Client: What are the two sequences?

Consultant: The target, a nuclear transport factor 2 family protein from a Candidatus Manganitrophaceae bacterium, is: MKIITGKEEMTQDAKINAIIPFYRVFRLRDLEGMEAVWAQSDQVLMANPLGGIKIGWPEIRVLYQRIFKGPTQVEIVFQDYNIISAETMFVVTGKEMGRAFDETNQVDLKIRTSRVFQWIGGQWKQVTHHGSIDNPEMLKSYQVLVSHSK

The starting minibinder is: HGKASPALLALVRALRQELREQKDEDLKLWDLFEYLWDIEEATDEDPGVSKADRKAARKIAKRIRKVAGKAKFTAKMKRQIRDLLLEIIDVLA

The predicted pose of the binder on its target:
């Protein structure tokens, strides 16, 4: 079973080595690290499972900042993923599985997730994230839980 | 609005307009939460908002989150949250 937790050491696979840091910095709530993972451009896109579409790093950064400063923690692993590659771009699609929680509430998470990385300046940088939650009750619970962030 | 800054007043005017124009069927729960976040951040940064208005706004925000915490997401719940957002805007504007 293919699995990335964000706790792995770097591997021999450069594309896996681009994905691992995302899950590490997300788990650690590391905004500077997240900024390093994403391309710093007005063209990057995020359609995360909460809702809406963010265009450009400034909008995406605001969302991460709000989540990371809030009380909600998210513990997920990325599993059963597959990669399709072109010369300067790859997409990885898989399942993000785990939970979101604060001191009193928890939501189990099952998210179908794609992330797109582009080769920019000698590094793979994330340029797109799309995620969806199929279960409507899980989606609502997640939205409500995260809404307590400030 | 009286003592609120031009930035906060511009934000609440824009949000009031958007809430009036949205159809119930197009209303998205996450958009309503992001409106609340925008209002809360702008209010926290605005020294011109009175203590009484901050207290009223916090009370309404708490009620929004309580309504949203119900087990199911319904059209009635969306309308309640919309109306509460308009109420918080009226407090601040």
């Amino acid at each position: 079973m293919k699995i990335i937790t964000g706790k792995e050491e770097m591997t021999q696979d450069a594309k896996i080595n681009a994905i691992i840091p995302f899950y590490r910095v997300f788990r650690l709530r590391d905004l500077e690290g997240m900024e390093a993972v994403w391309a710093q451009s007005d063209q990057v896109l995020m359609a995360n499972p909460l809702g809406g579409i963010k265009i450009g790093w400034p909008e995406i950064r605001v969302l991460y900042q709000r989540i990371f400063k809030g009380p909600t923690q998210v513990e997920i692993v990325f599993q059963d993923y597959n990669i399709i590659s072109a010369e300067t771009m790859f997409v990885v699609t898989g399942k993000e599985m785990g939970r979101a929680f604060d001191e009193t509430n928890q939501v189990d998470l099952k998210i179908r997730t794609s992330r797109v990385f582009q080769w920019i300046g000698g590094q793979w940088k994330q340029v797109t994230h799309h995620g969806s939650i199929d279960n409507p009750e899980m989606l609502k619970s997640y939205q409500v839980l995260v809404s307590h962030s400030k | 609005h009286g003592k609120a800054s031009p930035a906060l007043l511009a934000l609440v005017r824009a949000l009031r307009q958007e809430l009036r124009e949205q159809k119930d069927e197009d209303l998205k729960l996450w958009d309503l939460f992001e409106y609340l976040w925008d209002i809360e951040e702008a209010t926290d940064e605005d020294p011109g908002v009175s203590k009484a208005d901050r207290k009223a706004a916090r009370k309404i925000a708490k009620r929004i989150r309580k309504v949203a915490g119900k087990a199911k997401f319904t059209a009635k719940m969306k309308r309640q949250i919309r109306d509460l957002l308009l109420e918080i805007i009226d407090v601040l504007a």

Client: What is the site like?

Consultant: It includes the target's helical stretch from Lys140 to His148, the following Ser149 and Lys150, Arg66 on another helix, and Leu50, Gly51 and Lys54 in a loop. Binder helix 2 supplies aromatic and acidic side chains, while helix 3 adds hydrogen bonds. All structures and binding outcomes here are computed, not measured.

Client: What do the binder substitutions Glu40→Met and Asp44→Glu do?

Consultant: They are predicted to be tolerated, leaving the baseline unchanged. On helix 2, Glu40 grazes the target's Lys150 and Asp44 forms a salt bridge with it. Neither replacement keeps a steady contact, so that bridge seems dispensable.

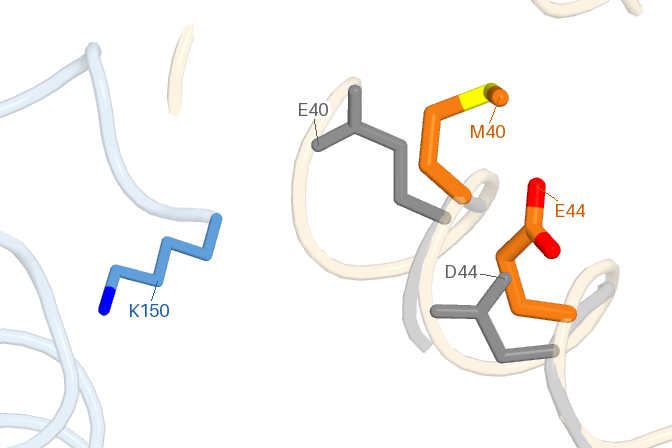
Glu40→Met and Asp44→Glu near Lys150, with old side chains gray, new ones orange and target residues blue. The close-ups each come from a single predicted structure, whose polar contacts are dashed; some don't hold up in repeat predictions, and the text doesn't count them.

Client: And Lys70→Gln with Ala71→Val?

Consultant: This pair is predicted to be severely damaging. Position 70, on helix 3, keeps its backbone hydrogen bond to the target's Lys140, and loop residue Val71 only brushes Glu137 and Lys140. Binder Met77 loses its packing on Lys140, but these modest changes hardly explain the drop.

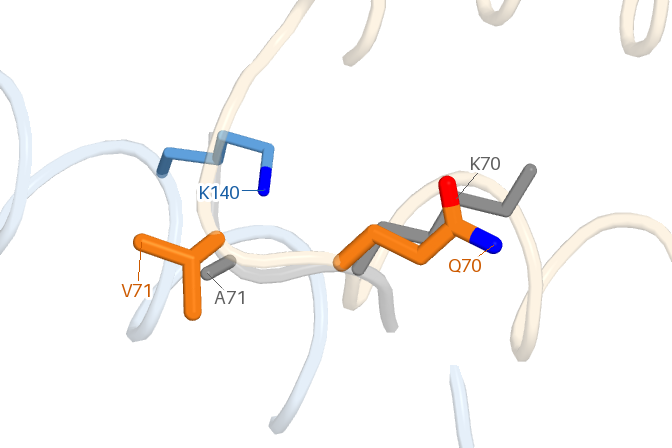
Lys70→Gln and Ala71→Val beside the target's Lys140.

Client: What about Phe33→Leu with Phe73→Leu?

Consultant: The prediction is heavily damaging. Phe33, on helix 2, lies against the target's Gln143, Val144 and Ser147, and the smaller leucine misses Gln143. Loop residue 73 still touches Lys140, but binder Trp30, Trp37 and Met77 each lose a contact. Either substitution could be responsible.

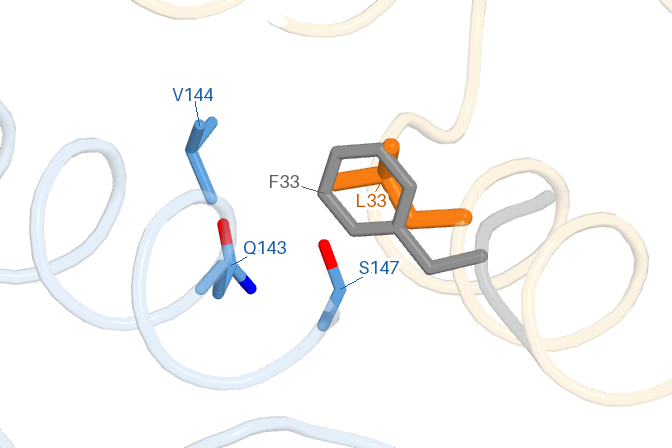
Phe33→Leu with the target's Gln143, Val144 and Ser147.

Client: How does Gly69→Asp fare?

Consultant: It is predicted to be damaging. This helix 3 glycine sits just within reach of the target's Lys140 and Val144. Aspartate gains a hydrogen bond to His148, but binder Trp37 loses its bond to the Ser147 backbone and Met77 leaves Lys140. A charged group may fit poorly here.

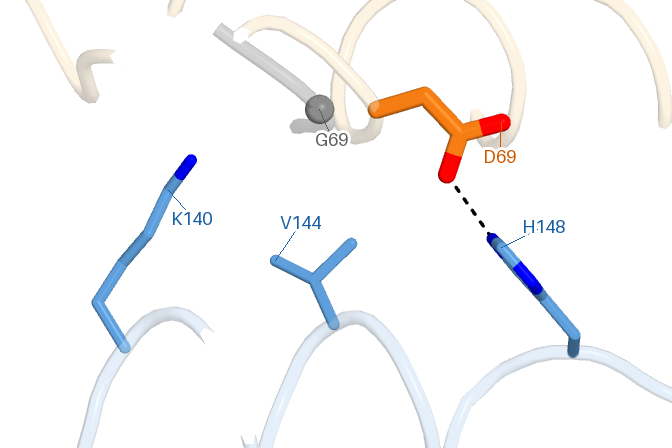
Gly69→Asp among the target's Lys140, Val144 and His148.

Client: And Phe73→Leu alone?

Consultant: Damaging, by prediction, though less so than when paired with Phe33→Leu, which suggests that the ring at 33 matters. Leucine still rests on the target's Lys140, while binder Met77 no longer does.

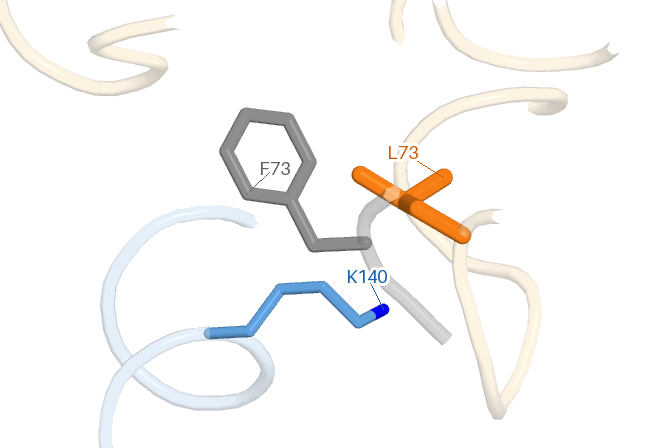
Phe73→Leu next to the target's Lys140.

Client: What happens with Ala68→Leu?

Consultant: That is predicted to be very damaging. Ala68, on helix 3, makes a backbone hydrogen bond to the target's Lys140. Leucine loses it and only skims Val144 and Ser147, while binder Phe33 comes away from Gln143 and Val144. The extra bulk probably pries the helices apart.

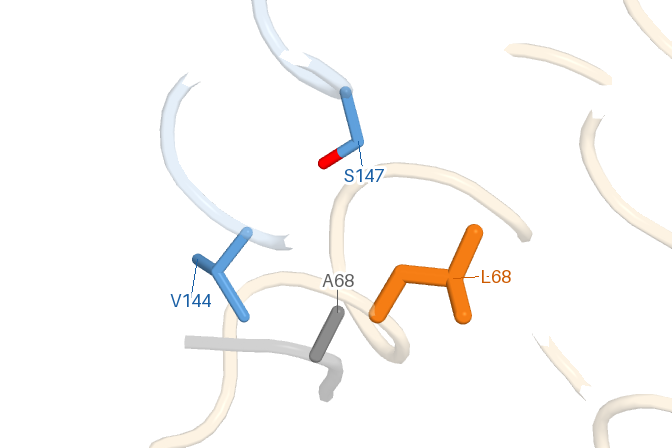
Ala68→Leu facing the target's Val144 and Ser147.

Client: What does Phe73→Asn do?

Consultant: It is predicted to be advantageous, and this design becomes the baseline. Asparagine keeps the packing on the target's Lys140, and binder Glu41 now packs against Arg66. A polar group may suit the lysine's surroundings better than phenylalanine or leucine. The contacts don't settle it, since the Met77 packing and the Trp37 bond to Ser147 both disappear.

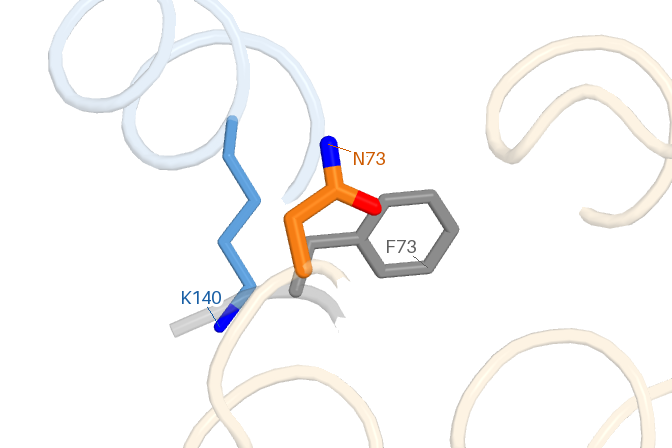
Phe73→Asn next to the target's Lys140.

Client: On that baseline, what about Glu41→Ala with Gly69→Ala?

Consultant: The pair is predicted to be tolerated, but is not carried forward. Position 41, on helix 2, gives up its salt bridge to the target's Arg66, while Ala69 makes the same faint contacts as glycine. Binder Trp37 reaches Leu63 and regains its Ser147 bond, perhaps compensating.

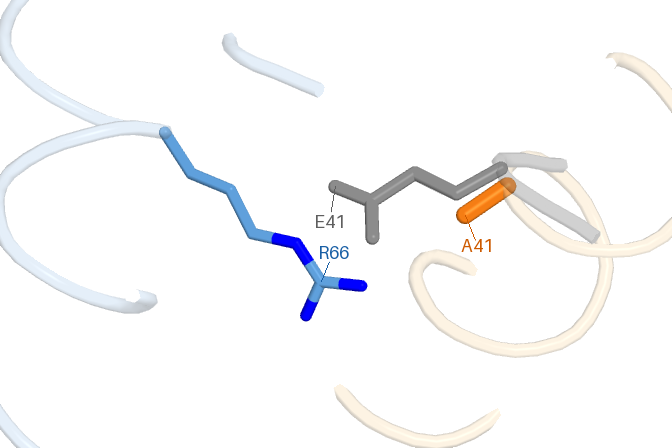
Glu41→Ala beside the target's Arg66.

Client: And Trp30→Ser with Ala68→Asp?

Consultant: Together they are predicted to be severely damaging, and no reliable bound arrangement emerges. Trp30, on helix 2, spans the target's Leu50, Gly51, Gln143 and Val146, which serine is too small to cover. Aspartate also brings charge into a seemingly tight spot, so the blame cannot be divided.

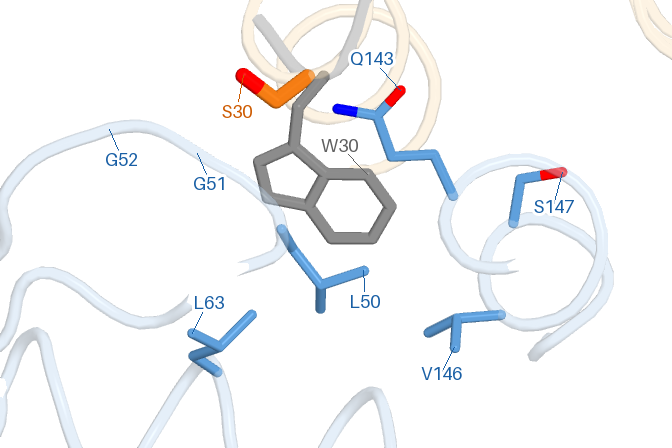
Trp30→Ser laid onto the baseline's pose, near the target's Leu50, Gly51, Gln143 and Val146.

Client: How about Tyr35→Arg with Ala42→Gly?

Consultant: The prediction is advantageous, and both join Asn73 in the baseline. Neither helix 2 position touches the target steadily, before or after. Binder Trp37 recovers its hydrogen bond to the Ser147 backbone, so the effect may be indirect, and neither substitution can be credited alone.

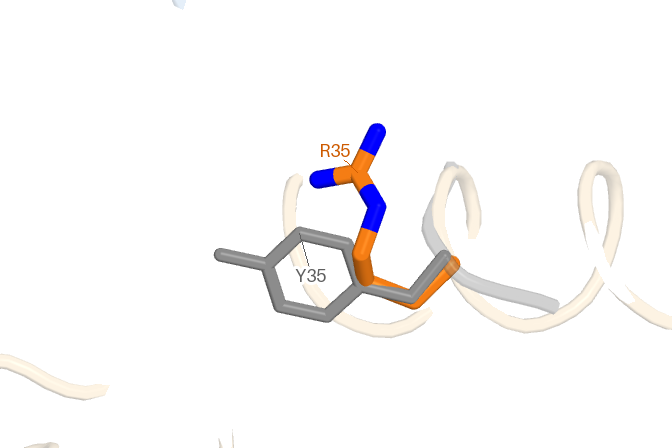
Tyr35→Arg, with no target residue close enough to draw.

Client: What does Ala68→Ile do there?

Consultant: It is predicted to be strongly damaging. Where alanine bonds through its backbone to the target's Lys140, isoleucine yields no dependable complex. As with leucine, crowding is a likely cause.

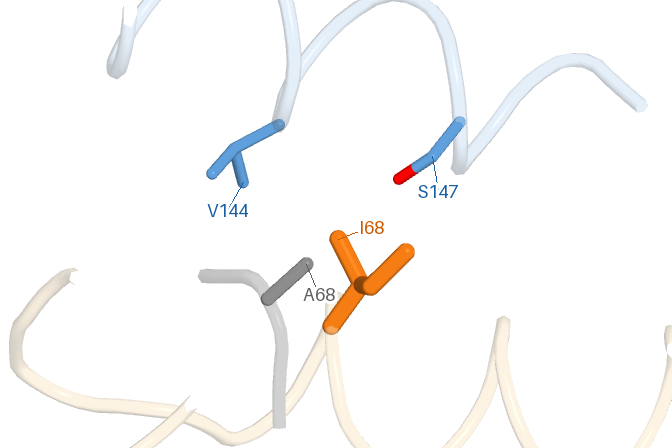
Ala68→Ile facing the target's Val144 and Ser147.

Client: And Trp37→Phe with Glu41→Asp?

Consultant: Very damaging is the prediction, with no trustworthy placement of the binder. Trp37, on helix 2, nestles against the target's Arg66, Val146, Ser147, Ser149 and Lys150, and hydrogen-bonds to the backbone of both serines. Phenylalanine lacks the ring NH, and aspartate has less reach toward Arg66. Since losing that bridge is tolerated in the Ala41 design, Trp37 is the likelier cause.

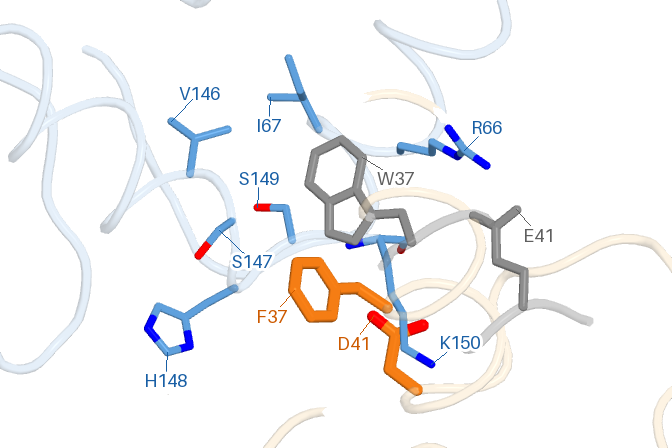
Trp37→Phe and Glu41→Asp laid onto the baseline's pose, near the target's Arg66 and Val146 through Lys150.

Client: What about Glu18→Lys?

Consultant: This charge reversal is predicted to be tolerated, and the baseline stays. The position is on helix 1, where neither residue makes lasting contact with the target.

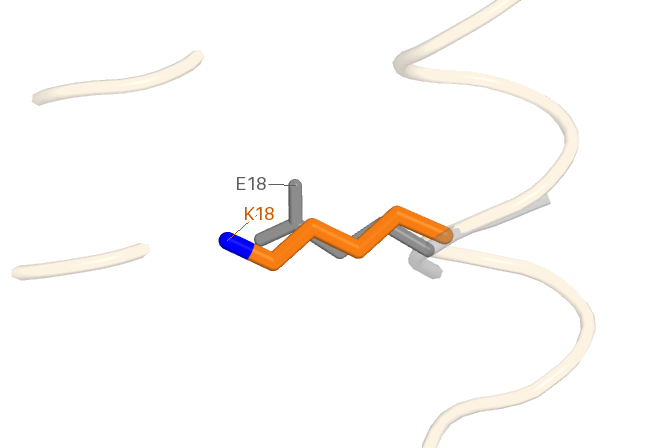
Glu18→Lys, with no target residue near enough to show.

Client: And Glu41→Thr with Ala68→Gly?

Consultant: They are predicted to be deeply damaging, leaving no convincing complex. Threonine cannot form the salt bridge to the target's Arg66. Glycine cannot crowd anything, but may loosen the helix that bonds to Lys140. Their separate effects are unknown.

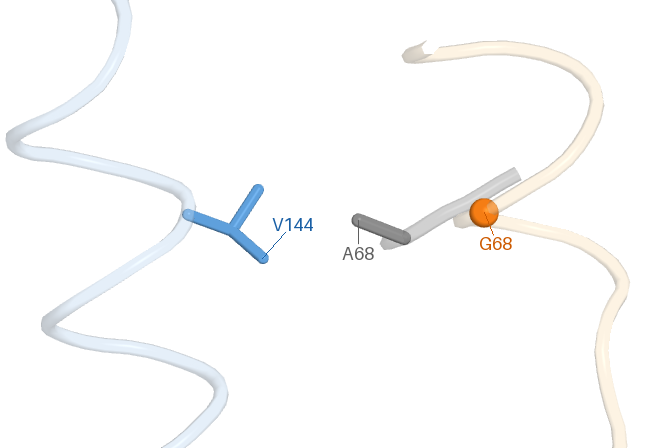
Ala68→Gly laid onto the baseline's pose, near the target's Val144.

Client: What does Trp37→Asn do?

Consultant: On its own, it is predicted to be severely damaging. The broad packing and backbone hydrogen bonds give way to glancing contacts with the target's Arg66 and Ser147, and the binder shifts. The large ring appears to anchor it.

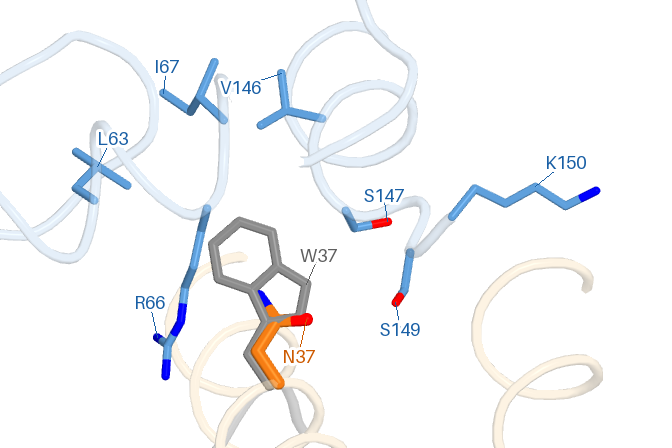
Trp37→Asn amid the target's Leu63, Arg66, Ile67, Val146, Ser147, Ser149 and Lys150.

Client: Which design is best overall?

Consultant: The one carrying Tyr35→Arg, Ala42→Gly and Phe73→Asn, whose interface is confidently modelled and predicted to be far better than the starting one: HGKASPALLALVRALRQELREQKDEDLKLWDLFERLWDIEEGTDEDPGVSKADRKAARKIAKRIRKVAGKAKNTAKMKRQIRDLLLEIIDVLA

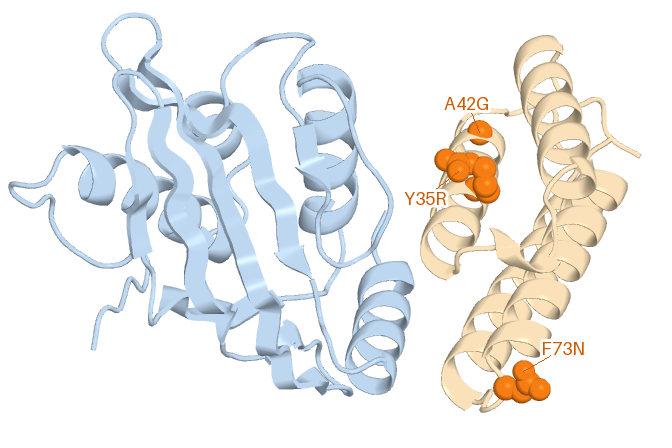
The final complex, with the target pale blue, the binder pale orange and side chains that differ from the start as orange spheres.

Client: So what does this target want from a binder?

Consultant: The predictions favor an aromatic face on helix 2: Trp37 between the target's Arg66 and Ser147, Phe33 against Val144, and probably Trp30 over Leu50 and Val146. Binder Glu34, Asp38, Glu41 and Asp44 pair with the target's Lys54, Arg66 and Lys150, though the bridges from 41 and 44 each seem expendable.

Near the target's Lys140, the predictions favor alanine at binder position 68, glycine or alanine at 69, and asparagine at 73. They argue against shrinking the aromatic anchors, adding bulk at 68, placing aspartate at 69, or combining Gln70 with Val71.